# Tuning a minibinder against Enhancer of rudimentary homolog

The target is Enhancer of rudimentary homolog from the Closterium peracerosum-strigosum-littorale complex: MNGHTILLLQTAPQKSSCTYIEYPSTAEAIDGLCALFERRLKEMNPGVKNITYDISELYQFMESLPDLTALVLDESICAYVPFDRKRLKELAYQRLSKLAGVQ

The starting binder has 79 residues: QKISSPKSKANQLLWFLKDMGVVIELLSKIKPSKMEKIFTDEDFDRLMEAKTPEEAVEIFAELIEKYEEKIEAEAAAEQ

Predicted starting complex, target first:
């Protein structure tokens, strides 16, 4: 599934951290989620130009968020389908593996 | 790819509807970015005053019908 995707995330315990981001595709939403994690890494490690990470660190980031859900448009039924953290981790693994050329 | 402000009315509504358990049902009718263009602040406030999921669905259906032409025009403009 790669339809229009809305990422709902809460980044802190306060409700004021609740936000959403619209992406034209699920692949772009996964890239955006990774970019959020990478931005946090840069903020935690100021002055480091080349930050690298193991995928387990991305998974820990995803689990650390008070709320994380993607709503993915399934055009065959004209409805959004909710993707939880487990499904998002699988998609992130597949996306990062494809970009690395492992498959 | 539009990033919402935490204070935007569409953001507040999406999270309210998620908490009520109806966000998926209603989101399939109109995208959040279009809600901000079409719904007034009073419309958002009315929706968020709903006390039950059924009430939220009823109010949302009224708004979709009220703005039917604008919603279709926005969909055509996006092509």
């Amino acid at each position: 599934m790669n339809g229009h995707t809305i990422l709902l995330l809460q980044t802190a315990p306060q409700k004021s951290s609740c936000t959403y981001i619209e992406y034209p595709s699920t692949a772009e939403a996964i890239d955006g989620l990774c970019a959020l994690f990478e931005r946090r890494l840069k903020e935690m490690n100021p002055g480091v130009k080349n930050i690298t990470y193991d995928i387990s660190e991305l998974y820990q980031f995803m689990e650390s968020l008070p709320d994380l859900t993607a709503l993915v448009l399934d055009e065959s039924i004209c409805a959004y389908v909710p993707f939880d953290r487990k499904r998002l981790k699988e998609l992130a693994y597949q996306r990062l593996s494809k970009l690395a050329g492992v498959q | 790819q539009k990033i919402s402000s935490p204070k935007s009315k569409a953001n507040q509504l999406l999270w309210f509807l998620k908490d009520m358990g109806v966000v998926i049902e209603l989101l399939s009718k109109i995208k959040p970015s279009k809600m901000e263009k079409i719904f007034t602040d009073e419309d958002f406030d009315r929706l968020m005053e709903a006390k039950t999921p059924e009430e939220a669905v009823e109010i949302f259906a009224e708004l979709i019908e009220k703005y039917e032409e604008k919603i279709e025009a926005e969909a055509a403009a996006e092509q």

The site lies mostly on the target's strands. The binder's opening loop runs alongside target Thr19 to Tyr23, and its first helix crosses target Leu8, Tyr20 and Asp67. Its second helix meets target Leu71, Tyr80 and Pro82, while its third sits by target Ile6, Tyr20 and Glu22.

All structures and mutation effects here come from computational prediction, not measurement. Each variant is built on and compared with the incumbent, the best design so far.

## The first helix and its surroundings

The predicted effect of Gln1→Arg + Trp15→Ile + Ile24→Val + Ser33→Arg is much weaker binding. In the incumbent, Trp15 lies against target Leu8, Leu9, Cys18, Thr19 and Asp67 and hydrogen-bonds to the Thr19 backbone. Isoleucine has neither the broad ring nor its NH donor, which may explain the loss. However, the variant cannot be placed reliably on the target, and any of its mutations could contribute.

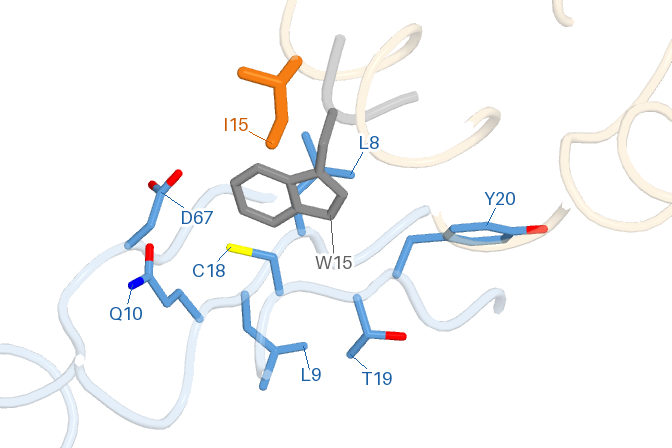
Trp15→Ile near target Leu8, Cys18, Thr19 and Asp67, with the old side chain gray, the new one orange and target residues blue. In every panel, a dashed line is a polar contact in that particular model; some don't hold up in repeat predictions, and the text doesn't count them.

Relative to the incumbent, Ile3→Leu + Asn11→His makes the predicted interaction much weaker. Binder Ile3 rests on target Ile21, while Asn11 hydrogen-bonds to the backbone of target Cys18 and Tyr20. No dependable binding arrangement emerges for the variant, perhaps because histidine's ring cannot reproduce the small amide's geometry.

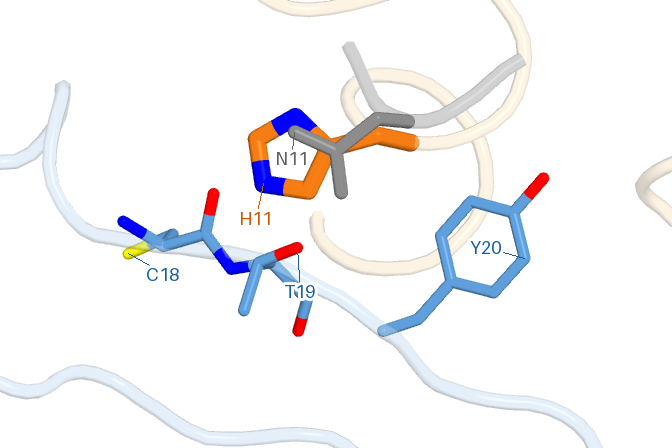
Asn11→His beside target Cys18, Thr19 and Tyr20.

## The fifth helix and the loop after the second

Ala61→Glu is predicted to be about equivalent to the incumbent and is not kept. Neither side chain makes lasting contact with the target from this fifth-helix position, so the new charge probably has little to act on.

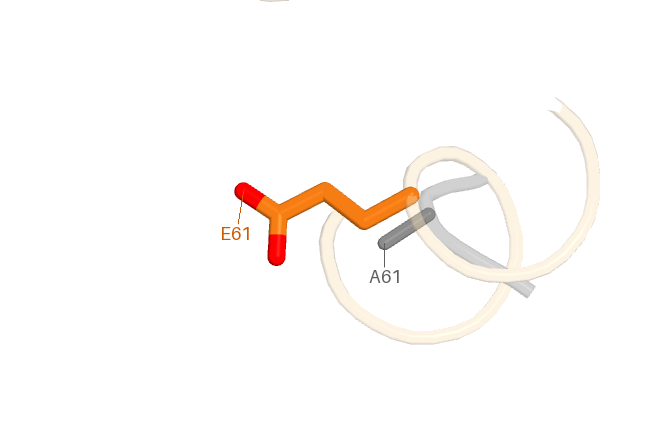
Ala61→Glu, with no target residue near enough to draw.

The computed effect of Leu27→Phe on binding is roughly neutral, so leucine stays. This loop leucine touches target Ile6, Leu71 and Tyr80, whereas phenylalanine retains only Tyr80. Elsewhere, binder Ser4 loses its hydrogen bonds to target Thr19, and Asp19 its salt bridge to target Lys15. New contacts with target Thr19, Thr69 and Cys78 may compensate.

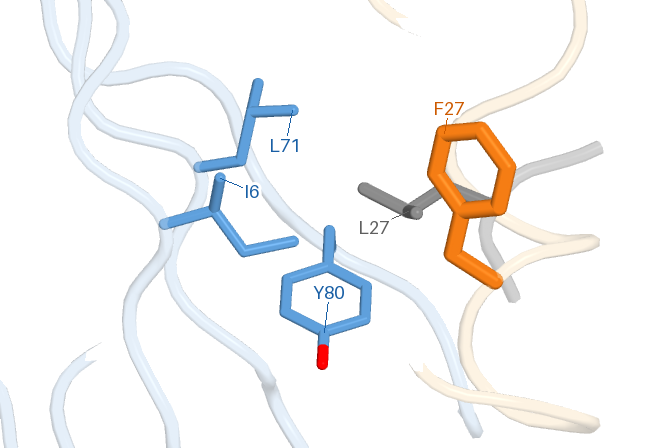
Leu27→Phe beside target Ile6, Leu71 and Tyr80.

## The target backbone from Cys18 to Tyr20

Asn11→Met is predicted to make binding much weaker, leaving no trustworthy model of the complex. Methionine cannot replace the amide's hydrogen bonds to the backbone of target Cys18 and Tyr20. Because this mutation comes alone, it suggests that those backbone groups need a polar partner more than hydrophobic cover.

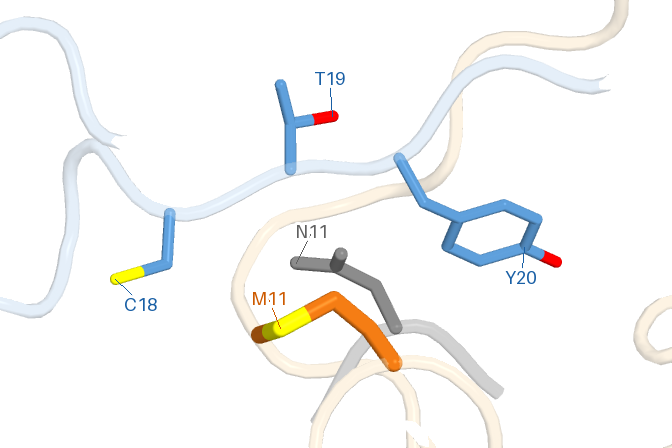
Asn11→Met beside target Cys18, Thr19 and Tyr20.

The expected result of Trp15→Leu + Lys31→Tyr is much weaker binding, again without a reliable placement. Binder Lys31 touches target His4 in the incumbent, so its replacement may matter. Still, leucine at position 15 shares isoleucine's limitations: it offers less surface than tryptophan, and its side chain cannot hydrogen-bond to target Thr19.

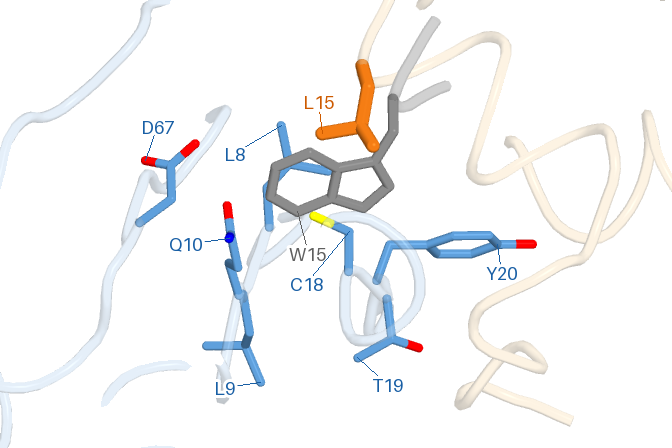
Trp15→Leu among target Leu8, Leu9, Cys18, Thr19 and Asp67.

## Around the ring of target Tyr20

Relative to the incumbent, Pro32→Leu makes the predicted interaction stronger and is carried forward. In the third helix, proline touches target Ile6, Tyr20 and Glu22, while leucine touches only Tyr20. Binder Glu36 gains a hydrogen bond to that tyrosine, although Leu27, Lys31 and Ser33 each give up contact. Removing proline's backbone constraint may let the helix settle differently, but the contacts alone do not explain the gain.

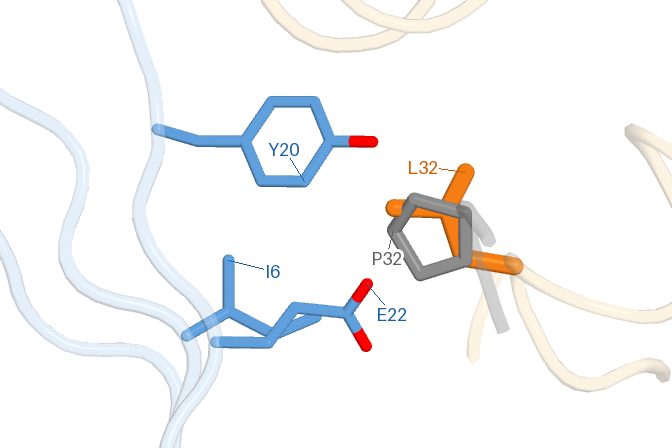
Pro32→Leu beside target Ile6, Tyr20 and Glu22.

Lys7→Gly + Leu13→Ala + Leu14→Ile + Lys34→Leu is predicted to bind more strongly than the incumbent and replaces it. Of these positions, only 14 steadily touches the target, keeping Tyr20 and losing Leu8. Binder Leu32 now also reaches target Ile6 and Glu22, and Glu36 leans on target Tyr20, while Val23 leaves target Leu71. A better-seated third helix is plausible, though no single mutation can take the credit.

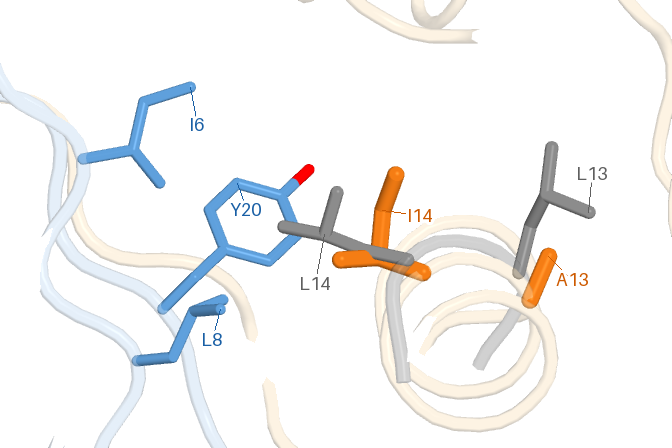
Leu14→Ile and Leu13→Ala, with target Ile6, Leu8 and Tyr20.

## The flanks of the site and the first helix

The computed effect of Ser28→Ile on binding is strongly detrimental. This loop serine touches target Ala79 and hydrogen-bonds to the backbone of target Tyr80, whereas isoleucine meets only target Cys78. The missing hydroxyl may matter, or a bulky, branched side chain may simply fit poorly here.

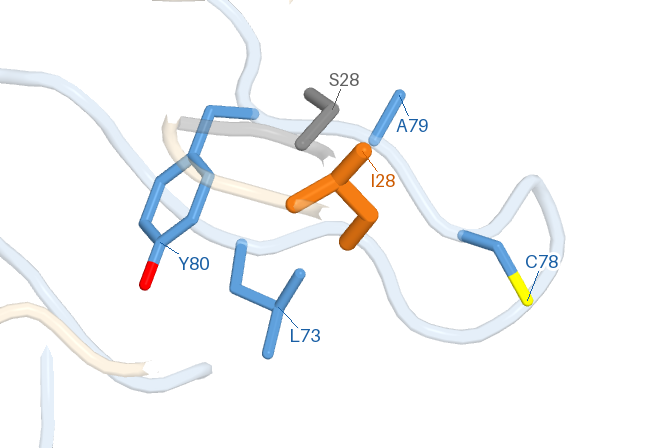
Ser28→Ile near target Leu73, Cys78, Ala79 and Tyr80.

Ser4→Phe is expected to make binding weaker. Serine ties the opening loop to target Thr19 and Tyr20 through side-chain and backbone hydrogen bonds. Phenylalanine still touches Tyr20 but makes none of these bonds, suggesting that its ring also disturbs the pairing of the backbones.

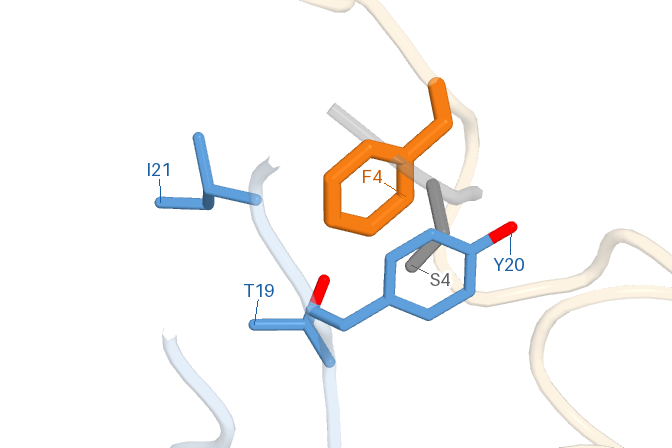
Ser4→Phe beside target Thr19, Tyr20 and Ile21.

The predicted effect of Asn11→Thr + Lys18→Tyr + Leu27→Met + Ser28→Arg is much weaker binding. Binder Tyr18 trades a salt bridge with target Asp67 for hydrogen bonds to target Asp67 and Thr69, and Met27 adds contact with target Ile6 and Leu71. However, binder Thr11 and Arg28 only graze the target, losing the hydrogen bonds to its backbone. Those losses may outweigh the added contacts.

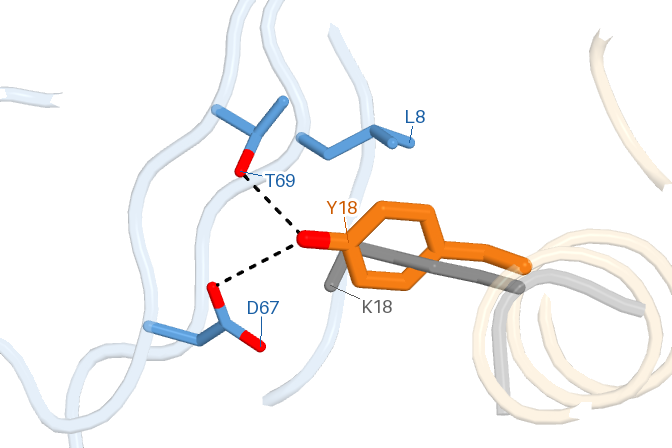
Lys18→Tyr beside target Leu8, Asp67 and Thr69.

Relative to the incumbent, Ile14→Gln + Ser28→Ala makes the predicted interaction much weaker, and the binder's position becomes uncertain. Glutamine replaces a hydrophobic neighbor of target Tyr20 with a polar one, and alanine removes the hydroxyl that bonds to target Tyr80. Their effects cannot be separated.

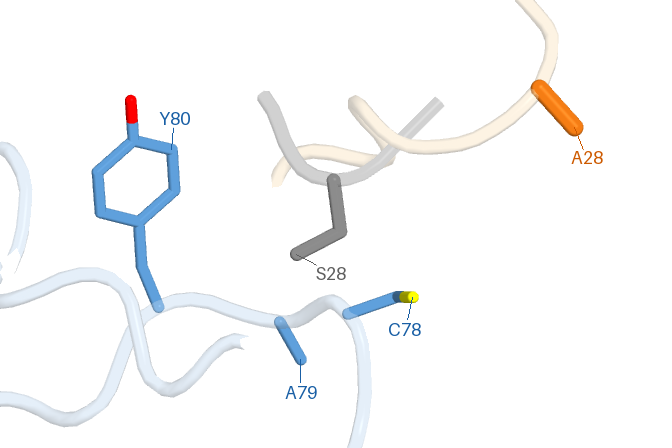
Ser28→Ala near target Cys78, Ala79 and Tyr80, with the variant superimposed on the earlier design's pose.

## The second and third helices

Lys2→Glu + Ile3→Lys + Ile24→Val + Leu32→Asn is predicted to bind more weakly than the incumbent. Binder Glu2 keeps its backbone pairing with target Glu22 but brings a like charge close, while Lys3 still touches target Ile21. The shorter Val24 loses target Leu71, which binder Val23 picks up. Binder Asn32 hydrogen-bonds to target Tyr20 and Glu22 but leaves Ile6. Repulsion and reduced hydrophobic burial may both contribute.

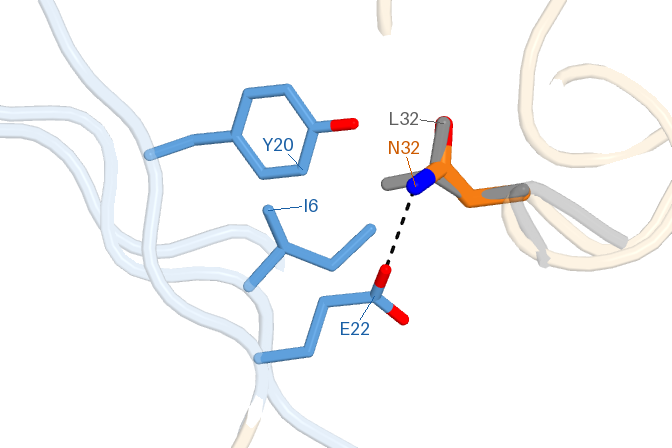
Leu32→Asn beside target Ile6, Tyr20 and Glu22.

The computed effect of Ile14→Leu + Ile24→Asp + Leu32→Pro + Glu54→Lys on binding is strongly detrimental. Binder Asp24 loses target Leu71 and sets a charge against target Tyr80 and Pro82, where shedding water is probably costly. Binder Pro32 keeps leucine's partners but reverses an earlier improvement. Meanwhile, Leu14 regains target Leu8, and Lys54 has no stable contact.

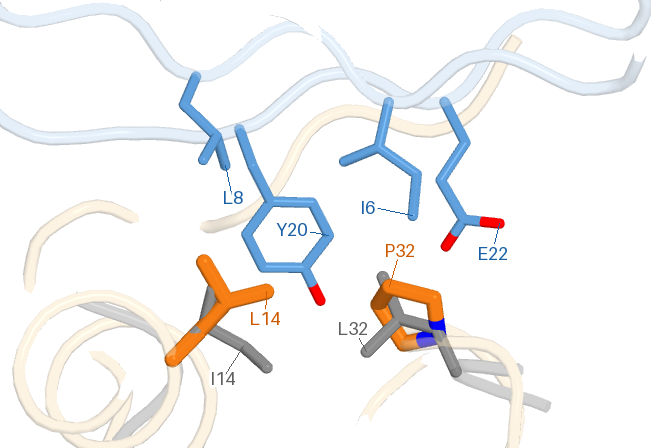
Leu32→Pro and Ile14→Leu, with target Ile6, Leu8, Tyr20 and Glu22.

Leu32→Phe is predicted to make binding much weaker. The ring keeps target Ile6 and Tyr20 but loses Glu22, while binder Ile14 gains target Leu8. Such modest changes hardly explain so large a drop, though the space may suit flexible leucine better than a large, flat ring.

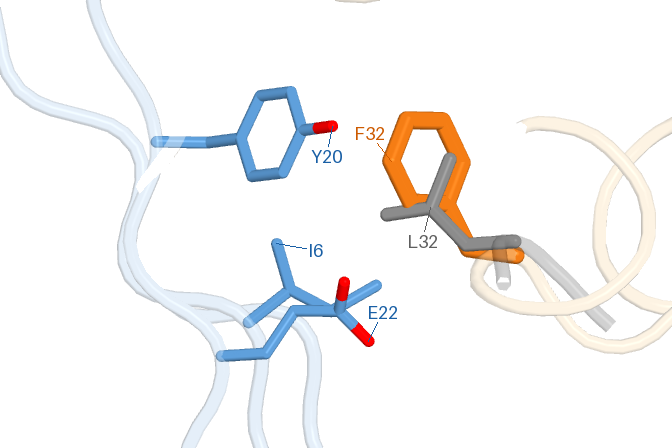
Leu32→Phe beside target Ile6, Tyr20 and Glu22.

The expected result of Ala13→Leu + Ile24→Arg + Leu32→Pro + Glu69→Asp is weaker binding. Binder Arg24 hydrogen-bonds to the backbone of target Tyr80 but loses target Leu71. As in the previous variant that restores proline, binder Glu36 no longer leans on target Tyr20, and here Ile3 also leaves target Ile21. Binder positions 13 and 69 make no lasting contact, so 24 and 32 are the likelier causes.

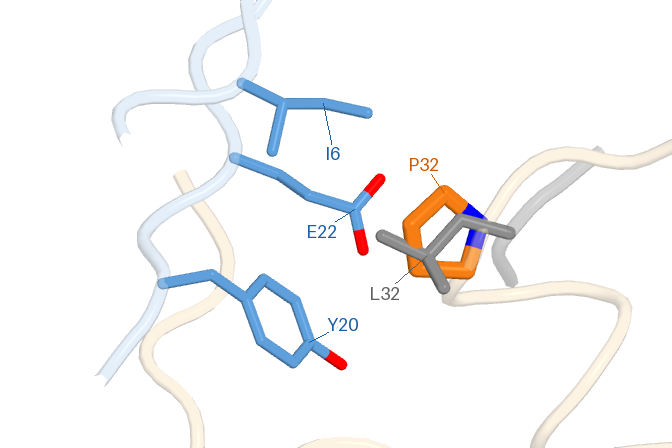
Leu32→Pro beside target Ile6, Tyr20 and Glu22.

## Target Asp67 and Thr69

Relative to the incumbent, Lys18→Tyr + Lys31→Ile makes the predicted interaction stronger, and both mutations are kept. Binder Lys18 touches target Leu8 and forms a salt bridge with target Asp67. Tyrosine instead lies across target Leu8, Asp67 and Thr69 and hydrogen-bonds to both polar residues, plausibly a better match for this mixed surface. Position 31 makes no steady contact, though it could act indirectly.

Binder Asn11 regains its bond to the backbone of target Tyr20, and Val23 returns to target Leu71. Binder Ser28 loses its bond to target Tyr80, so that bond appears dispensable. Tyr18 also occurs in a much poorer variant above, showing that a failed combination need not rule out each of its mutations.

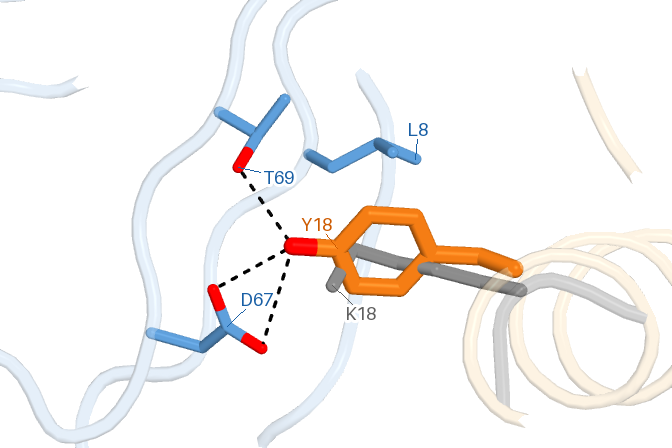
Lys18→Tyr with target Leu8, Asp67 and Thr69.

## The whole interface

This last incumbent is the best design overall and is predicted to bind much more strongly than the start. It carries Lys7→Gly + Leu13→Ala + Leu14→Ile + Lys18→Tyr + Lys31→Ile + Pro32→Leu + Lys34→Leu.

Its sequence is: QKISSPGSKANQAIWFLYDMGVVIELLSKIILSLMEKIFTDEDFDRLMEAKTPEEAVEIFAELIEKYEEKIEAEAAAEQ

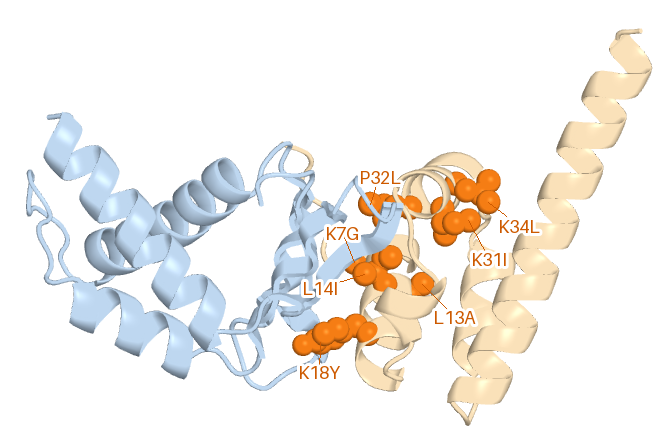
The final complex, with the target pale blue, the binder pale orange and side chains that differ from the start as orange spheres.

The predictions favor a binder that satisfies the target backbone from Cys18 to Tyr20, using small polar side chains at Ser4 and Asn11 and a broad, hydrogen-bonding ring at Trp15. They favor aliphatic binder residues around target Tyr20, most clearly leucine at 32, with isoleucine or leucine at 14. They also lean toward Ile24 against target Leu71, Tyr80 and Pro82, and Tyr18 against target Asp67 and Thr69. The evidence for positions 14, 15, 18 and 24 comes only from combined mutations.

The predictions disfavor bulky replacements for binder Ser4 or Ser28, loss of the Asn11 amide, and proline or phenylalanine at 32. More tentatively, they argue against an aliphatic residue at 15, a charge at 24, or an acidic residue at 2 beside target Glu22.